Binder design against a sigma factor-like helix-turn-helix protein

The target was a sigma factor-like helix-turn-helix DNA-binding protein from Gemmiger.

Target sequence: MTYEEKVRWLRRYRDALRLEEELRQELEAQRARACKTTAALTGMPGGGSSSRDKIPESVERILDIVSALQTQTDICTDICGEIISFVNNISDTRTEEIFRRRYIRGETFEAIAEAMDLSSKWVKMLHDKFLQSTNIF

Starting binder sequence: SREELIEAFKNALRKAREAGEKNLKAVAESDVEIAADFFGFTDPEDREYLRSAAREALRRVEAE

Predicted starting complex, target first:
């Protein structure tokens, strides 16, 4: 694998979590719409005929999002296991912490450097040297 | 309308079947509970409104 391919492979967990969060945000948007619809059904002021027309569309949309979210959660769990296994096998303690913070916690190199009391250049160098010398598979 | 609600449940059941689900009755029951919880339907009549539509949707999908 090239250096870039290794980075893409390691980024998979944070990328999968971002997609999961996007699905959760869409579901919350649908909850806000549904509260408006439910209020109309229960006699709350502001109900209109067009709001009732959206119940079937909302049902289909909600079921689609929940299904996608269940699938995405499983994907995140599988990728997490792979990334944790890779990180746990890093023998050097500083390098392990850099990779755990970067690829599991999603921290920037600047934030990692600050947390570890190292320069950003040094953190990137440790990261790059390990990744160039290691084989993910 | 009830027909539109039936169609919404049908579409969900078709997607589950295409994804390899074997027990569409269980999927339909789960879909009803998801929708009922989402809309805050606690009244048995509101829940039955959803269940009735989902049962008809299941009947139609199984006839395909």
């Amino acid at each position: 694998m090239t250096y870039e391919e290794k980075v893409r492979w390691l980024r998979r967990y944070r990328d999968a979590l971002r997609l999961e969060e996007e699905l959760r945000q869409e579901l919350e948007a649908q909850r806000a719409r549904a509260c408006k619809t439910t209020a109309a059904l229960t006699g709350m002021p502001g109900g209109g005929s067009s709001s009732r027309d959206k119940i079937p569309e909302s049902v289909e949309r909600i079921l689609d999002i929940v299904s996608a979210l269940q699938t995405q959660t499983d994907i995140c769990t599988d990728i997490c296991g792979e990334i944790i296994s890779f990180v746990n096998n890093i023998s050097d303690t500083r390098t392990e912490e850099i990779f755990r913070r970067r690829y599991i916690r999603g921290e920037t190199f600047e934030a990692i450097a600050e947390a570890m009391d190292l320069s950003s250049k040094w953190v990137k160098m440790l990261h790059d040297k390990f990744l160039q010398s290691t084989n993910i598979f | 309308s009830r027909e539109e609600l039936i169609e919404a449940f049908k579409n969900a059941l078709r997607k589950a079947r295409e994804a390899g689900e074997k027990n569409l009755k269980a999927v339909a029951e789960s879909d009803v509970e998801i929708a009922a919880d989402f809309f805050g339907f606690t009244d048995p009549e509101d829940r039955e409104y959803l269940r009735s539509a989902a049962r008809e949707a299941l009947r139609r999908v199984e006839a395909e």

All structures and binding changes described here were computed predictions, and none was measured.

Step 1. The binder's D was swapped to N at position 46, and the design ranked higher than the start, becoming the running best. Neither side chain, on helix 3, made steady contact with the target. The swap removed a negative charge with little change in shape, but the contacts did not explain the gain.

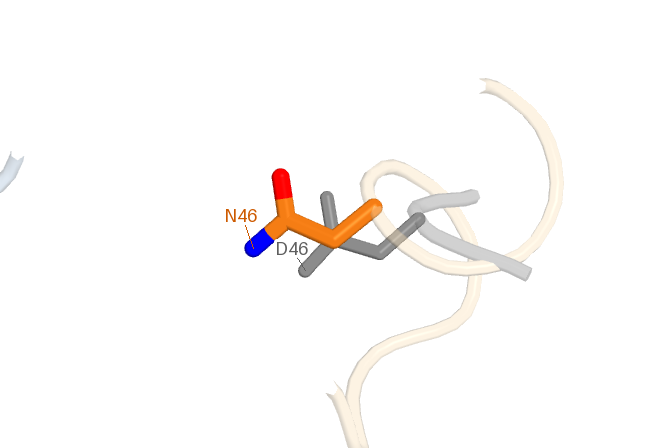
The swap of D to N at position 46, old side chain in gray and new in orange, with no target residue (otherwise blue) near enough to draw. Dashes in these pictures mark polar contacts in a single prediction; the text goes by what most predictions agree on, which may be fewer bonds.

Step 2. Swapping A to K at position 19 and K to E at position 25 was expected to help, and both were carried forward. On helix 1, A19 had made no lasting contact, whereas the long lysine reached the hydroxyl-bearing S67 and T71 of the target and hydrogen-bonded to both. Position 25, on helix 2, stayed out of contact. Neither swap could be credited alone.

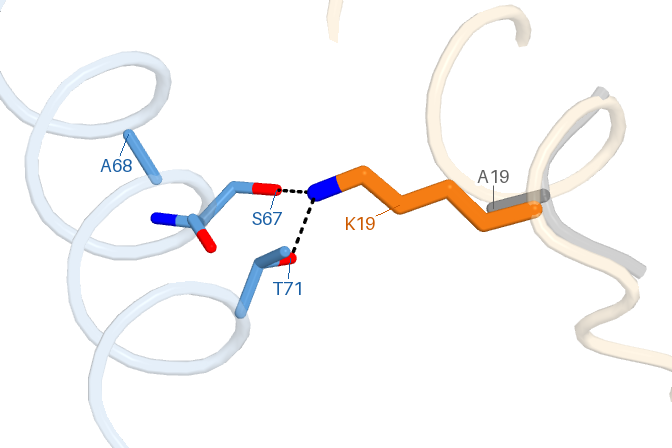
A to K at position 19, with target S67, A68 and T71.

Step 3. With A to M at position 8, the design scored far below the running best. This helix 1 alanine had rested against target E60; methionine also reached target P56 and V59. Although new contacts formed elsewhere, binder K19 lost its bond to target T71 and binder A35 left target V59, suggesting that the longer side chain disturbed the fit.

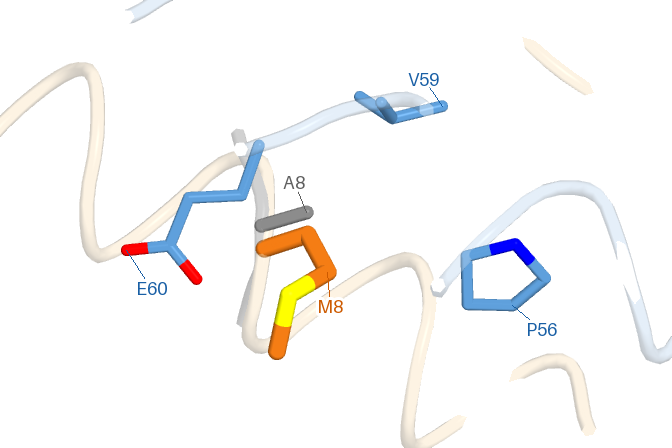
A to M at position 8, beside target P56, V59 and E60.

Step 4. A variant with S to A at position 1 and E to L at position 62 was predicted to bind much more weakly. The binder's first residue only grazed target D53 and P56, adding R52 as alanine, and position 62 on helix 3 had no steady contact in either form. These small differences left the loss unexplained.

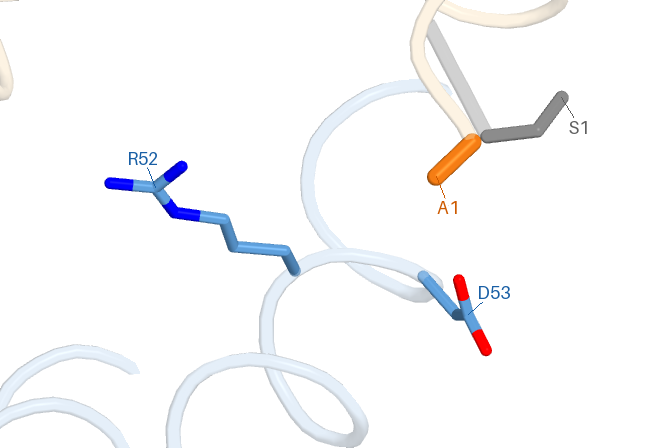
S to A at position 1, near target R52 and D53.

Step 5. The swap of K to N at position 19 left the ranking about the same and was not kept. The shorter asparagine merely brushed target S67, giving up lysine's hydrogen bonds to target S67 and T71. Those bonds therefore appeared dispensable, which cast doubt on them as the source of the gain in step 2.

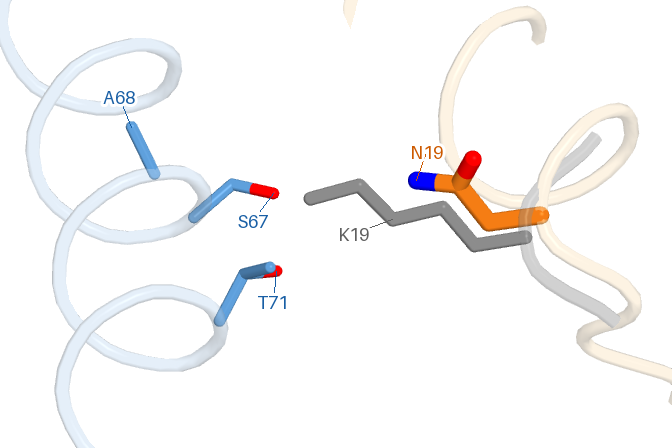
K to N at position 19, with target S67, A68 and T71.

Step 6. Together, K to Q at position 19 and F to L at position 38 ranked far lower. Glutamine also gave up the lysine's hydrogen bonds. On helix 2, the F38 ring had lain against target L27, R31 and I62; leucine met target R31, A34, S58 and I62 but no longer reached L27. Given the tolerance seen in step 5, losing the broad ring was the likelier cause.

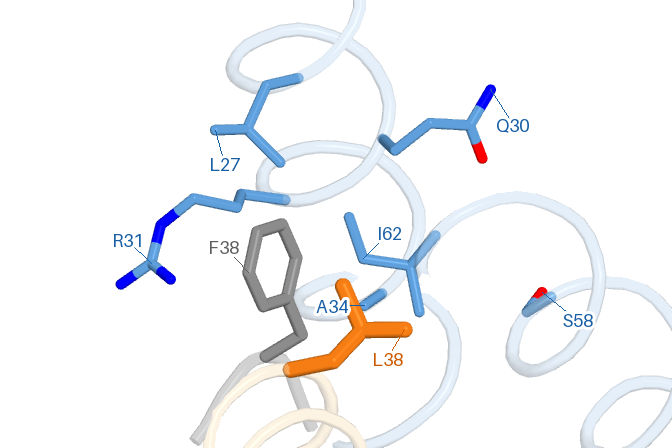
F to L at position 38, among target L27, Q30, R31, A34, S58 and I62.

Step 7. With A to L at position 36 and E to L at position 62, the design was predicted to bind more tightly and became the running best. Neither position, on helices 2 and 3 respectively, steadily touched the target before or after. Elsewhere, binder L5 met target I55, binder F41 met target T38, and binder E45 formed a salt bridge with target R52, while some other packing was lost. The benefit was presumably indirect. Since L62 had also appeared in step 4, the accompanying swap seemed to matter.

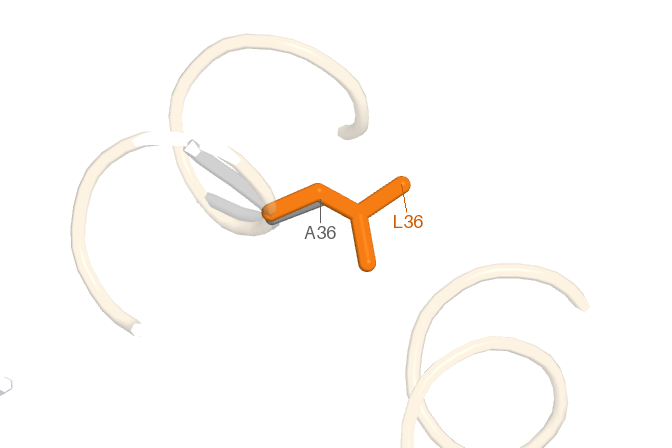
A to L at position 36, with no target residue close enough to show.

Step 8. Swapping A to I at position 35 and F to I at position 39, both on helix 2, was expected to hurt greatly. Where A35 had skimmed target V59, isoleucine pressed against V59, I62 and L63. Binder F39 had spanned target A34, T37, I55, S58 and V59, with a backbone hydrogen bond to T38, but its replacement touched only target A34 and T38. The added bulk at position 35 may have crowded the site, or simply failed to make up for the ring.

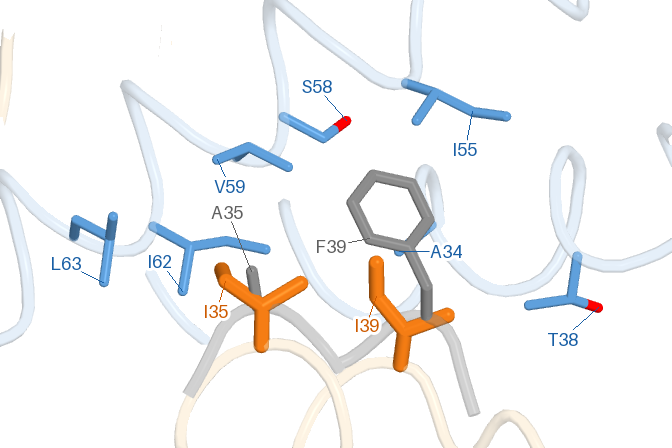
F to I at position 39 and A to I at position 35, with target A34, T38, I55, S58, V59, I62 and L63.

Step 9. A charge reversal, E to K at position 45, scored about level with the running best and was set aside. The helix 3 glutamate had paired with target R52, while lysine found no steady partner. That salt bridge apparently contributed little, as is common for charge pairs exposed to water.

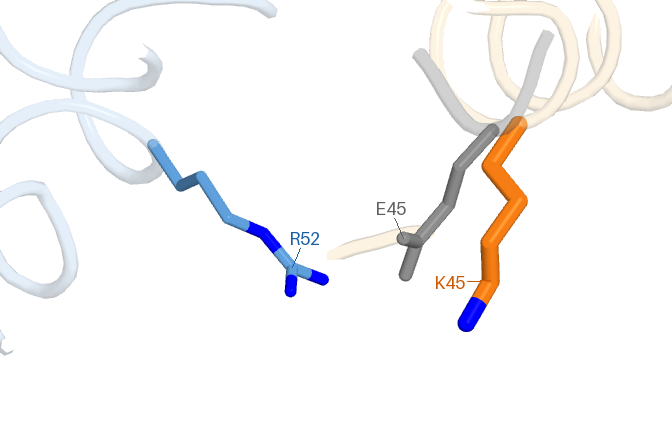
E to K at position 45, beside target R52.

Step 10. The pair S to G at position 1 and F to Q at position 38 ranked lower. Position 1 remained at the fringe of target D53 and P56. Binder Q38 hydrogen-bonded to target Q30 and S58 and still touched I62, but lost the ring's contacts with target L27 and R31. Polar bonds seemed a poor exchange for aromatic packing here.

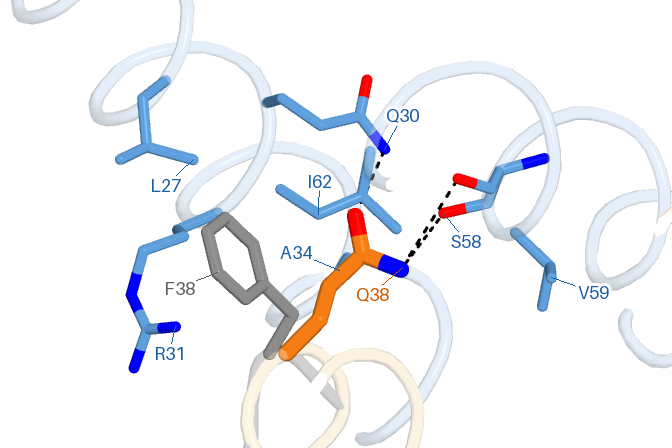
F to Q at position 38, with target residues including L27, Q30, R31, S58 and I62.

Step 11. Much weaker binding was predicted for A to Y at position 8 combined with A to Q at position 12. Both helix 1 positions kept their target partners, P56 and E60 for the first and L63 for the second, and glutamine added a hydrogen bond to target D64. However, binder N11 and E45 lost their bonds to target E60 and R52. One or both larger side chains may have strained a close approach between helices.

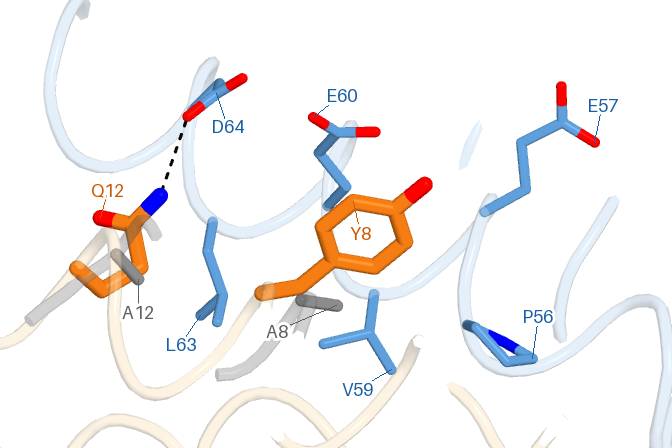
A to Y at position 8 and A to Q at position 12, facing target P56, E57, V59, E60, L63 and D64.

Step 12. Swapping S to G at position 1 and D to N at position 31 made no clear difference to the ranking, so the running best stood. On helix 2, asparagine lay against target L63 as aspartate had, suggesting that the charge was unnecessary. Glycine again made only glancing contact, and its apparent harmlessness pointed to position 38 as the trouble in step 10.

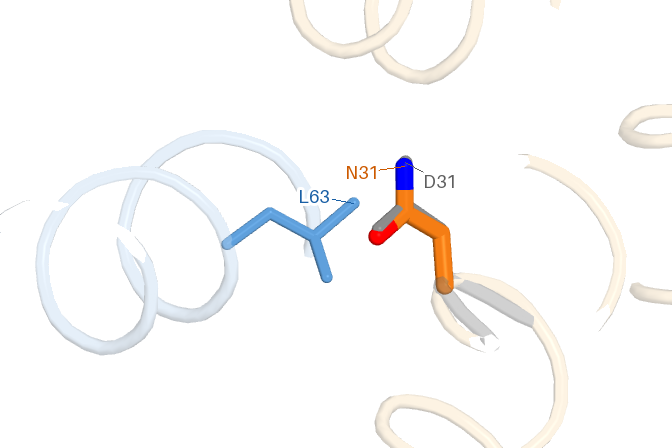
D to N at position 31, next to target L63.

Step 13. The design carrying F to W at position 38 and D to Y at position 43 scored far below the running best. Binder F38 had fitted against target L27, R31 and I62, and the loop residue D43 had just reached target T42. The variant could not be placed reliably on the target, so whether either larger ring was responsible remained unknown.

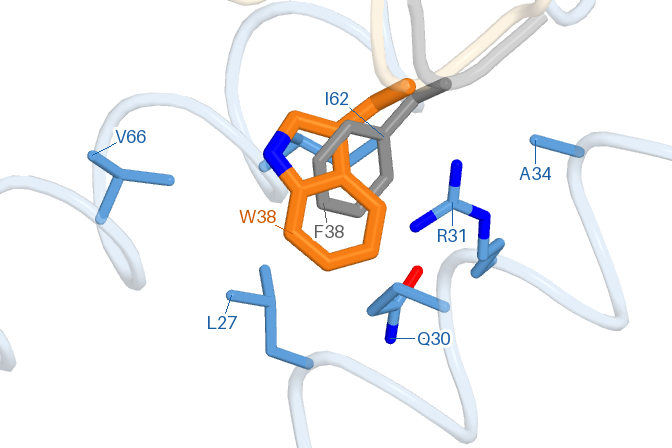
F to W at position 38, with target L27, Q30, R31, A34, I62 and V66.

Step 14. Changing F to Y at position 9 and F to G at position 41 was expected to hurt. On helix 1, tyrosine preserved the contacts with target V59 and L63. In the loop, F41 had covered target T38 and L41, whereas glycine scarcely met T38, and binder F39 lost its backbone bond to that residue. A bare, more flexible loop was a plausible cause, though the added hydroxyl at position 9 could also have contributed.

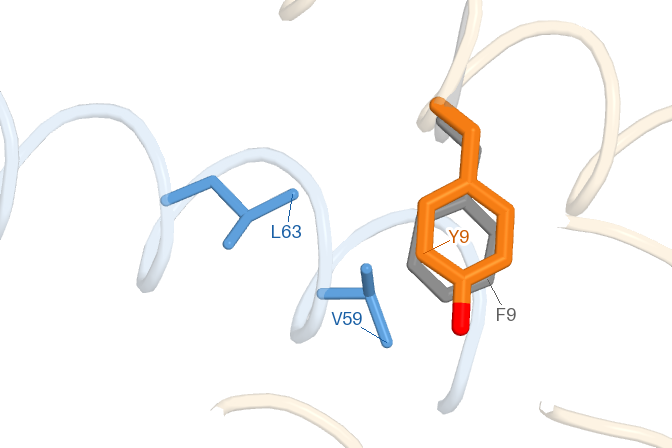
F to Y at position 9, against target V59 and L63.

Step 15. On its own, A to W at position 12 ranked far lower. Alanine had sat directly against target L63, and with tryptophan no dependable arrangement of the complex emerged. Taken with step 11, this suggested little spare room at this point on helix 1.

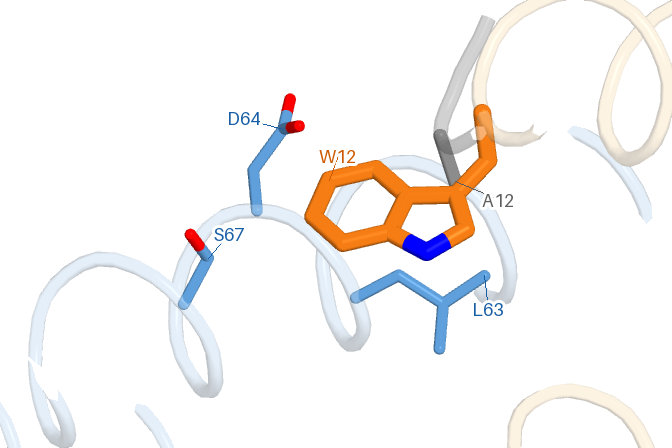
A to W at position 12, near target L63, D64 and S67.

Step 16. With D to L at position 43, the binder was predicted to bind more weakly. Leucine settled against target T42, which aspartate had hardly touched, so the contacts did not account for the decline. Aspartate often stabilizes turns and may have suited this loop better.

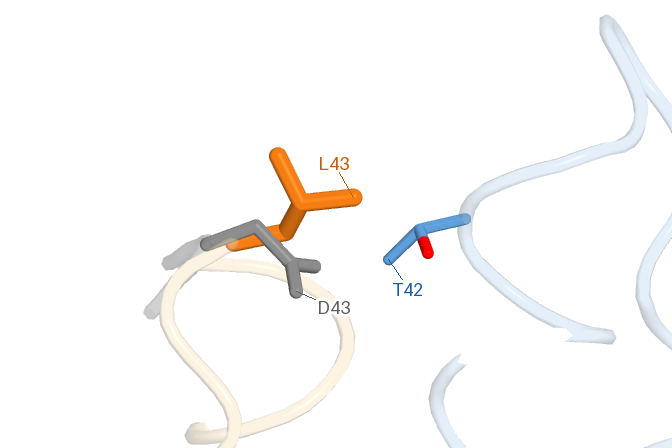
D to L at position 43, beside target T42.

Step 17. The swaps K to V at position 15 and I to A at position 34 scored far below the running best. Valine on helix 1 abandoned the salt bridge to target D64. On helix 2, isoleucine had packed against target L63 and V66, while alanine only grazed I62 and L63. A charge pair and hydrophobic cover disappeared together, and their shares could not be separated.

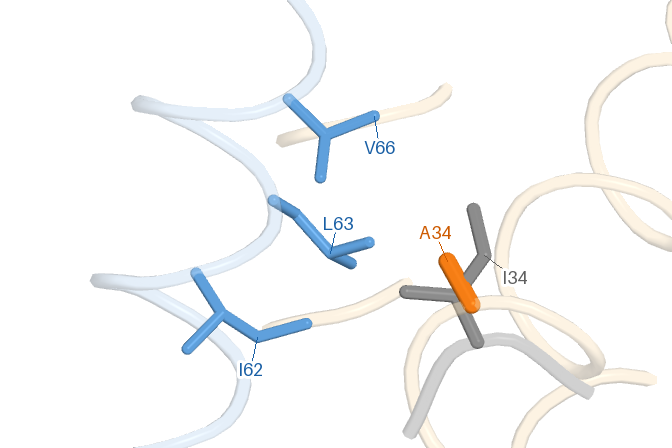
I to A at position 34, with target I62, L63 and V66.

Step 18. The swap of A to V at position 8 ranked roughly equal with the running best and was not adopted. Valine retained target P56 and E60 and added V59, while binder N11 lost its bond to target E60 and binder A12 left target L63. The site seemed to accept modest growth, in contrast to the longer methionine of step 3.

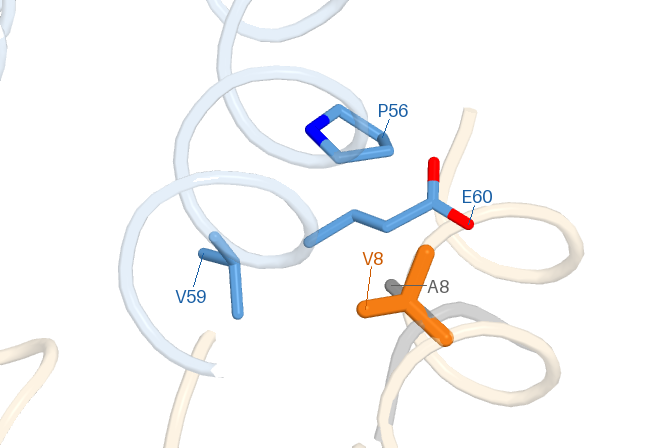
A to V at position 8, beside target P56, V59 and E60.

Step 19. Swapping L to H at position 5 was expected to hurt severely. This helix 1 leucine had nestled against target I55, P56 and V59, and the histidine variant had no trustworthy placement. A polar ring was probably a poor match for that nonpolar patch.

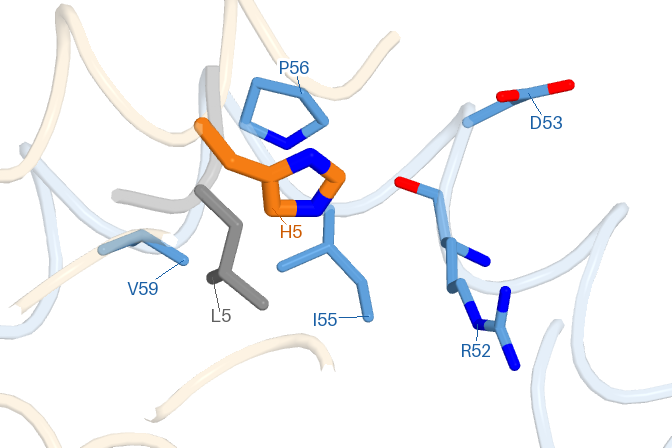
L to H at position 5, with target R52, D53, I55, P56 and V59.

The best design overall came from step 7. It ranked far higher than the start, had a confidently predicted interface, and carried A to K at position 19, K to E at position 25, A to L at position 36, D to N at position 46 and E to L at position 62.

Final binder sequence: SREELIEAFKNALRKAREKGEKNLEAVAESDVEIALDFFGFTDPENREYLRSAAREALRRVLAE

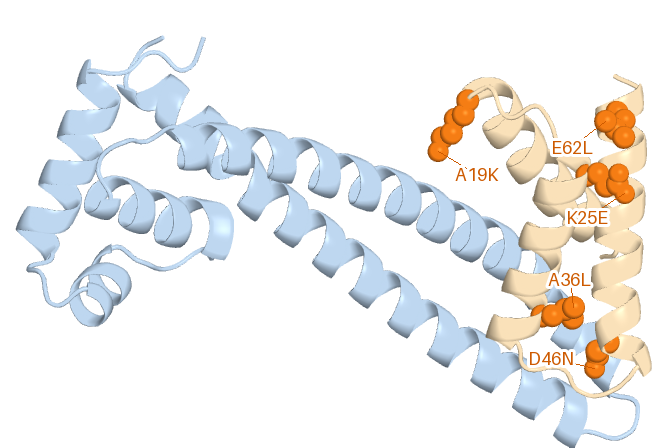
The whole final complex, with the target pale blue, the binder pale orange and side chains that differ from the start as orange spheres.

The predictions favored a binder that covered the target's nonpolar helical face, from I55 to V66, with hydrophobic side chains at binder positions 5, 9 and 34. They favored phenylalanine at binder positions 38 and 39, bridging to the target's neighboring helical stretch, and at loop position 41, although these rings were changed only in paired swaps. Small residues suited the close approach of helix 1: alanine or valine at position 8 and alanine at position 12.

Polar contacts bordered this core. In the final model, binder N11 bonded to target E60, binder K15 to target D64, binder D37 to target R31 and binder N46 to target R52, while the bonds made by binder K19 and E45 could each be given up at little predicted cost. The predictions disfavored bulky residues at binder positions 8 and 12, histidine at position 5, leucine at position 43, and every variant that replaced one of the interface phenylalanines.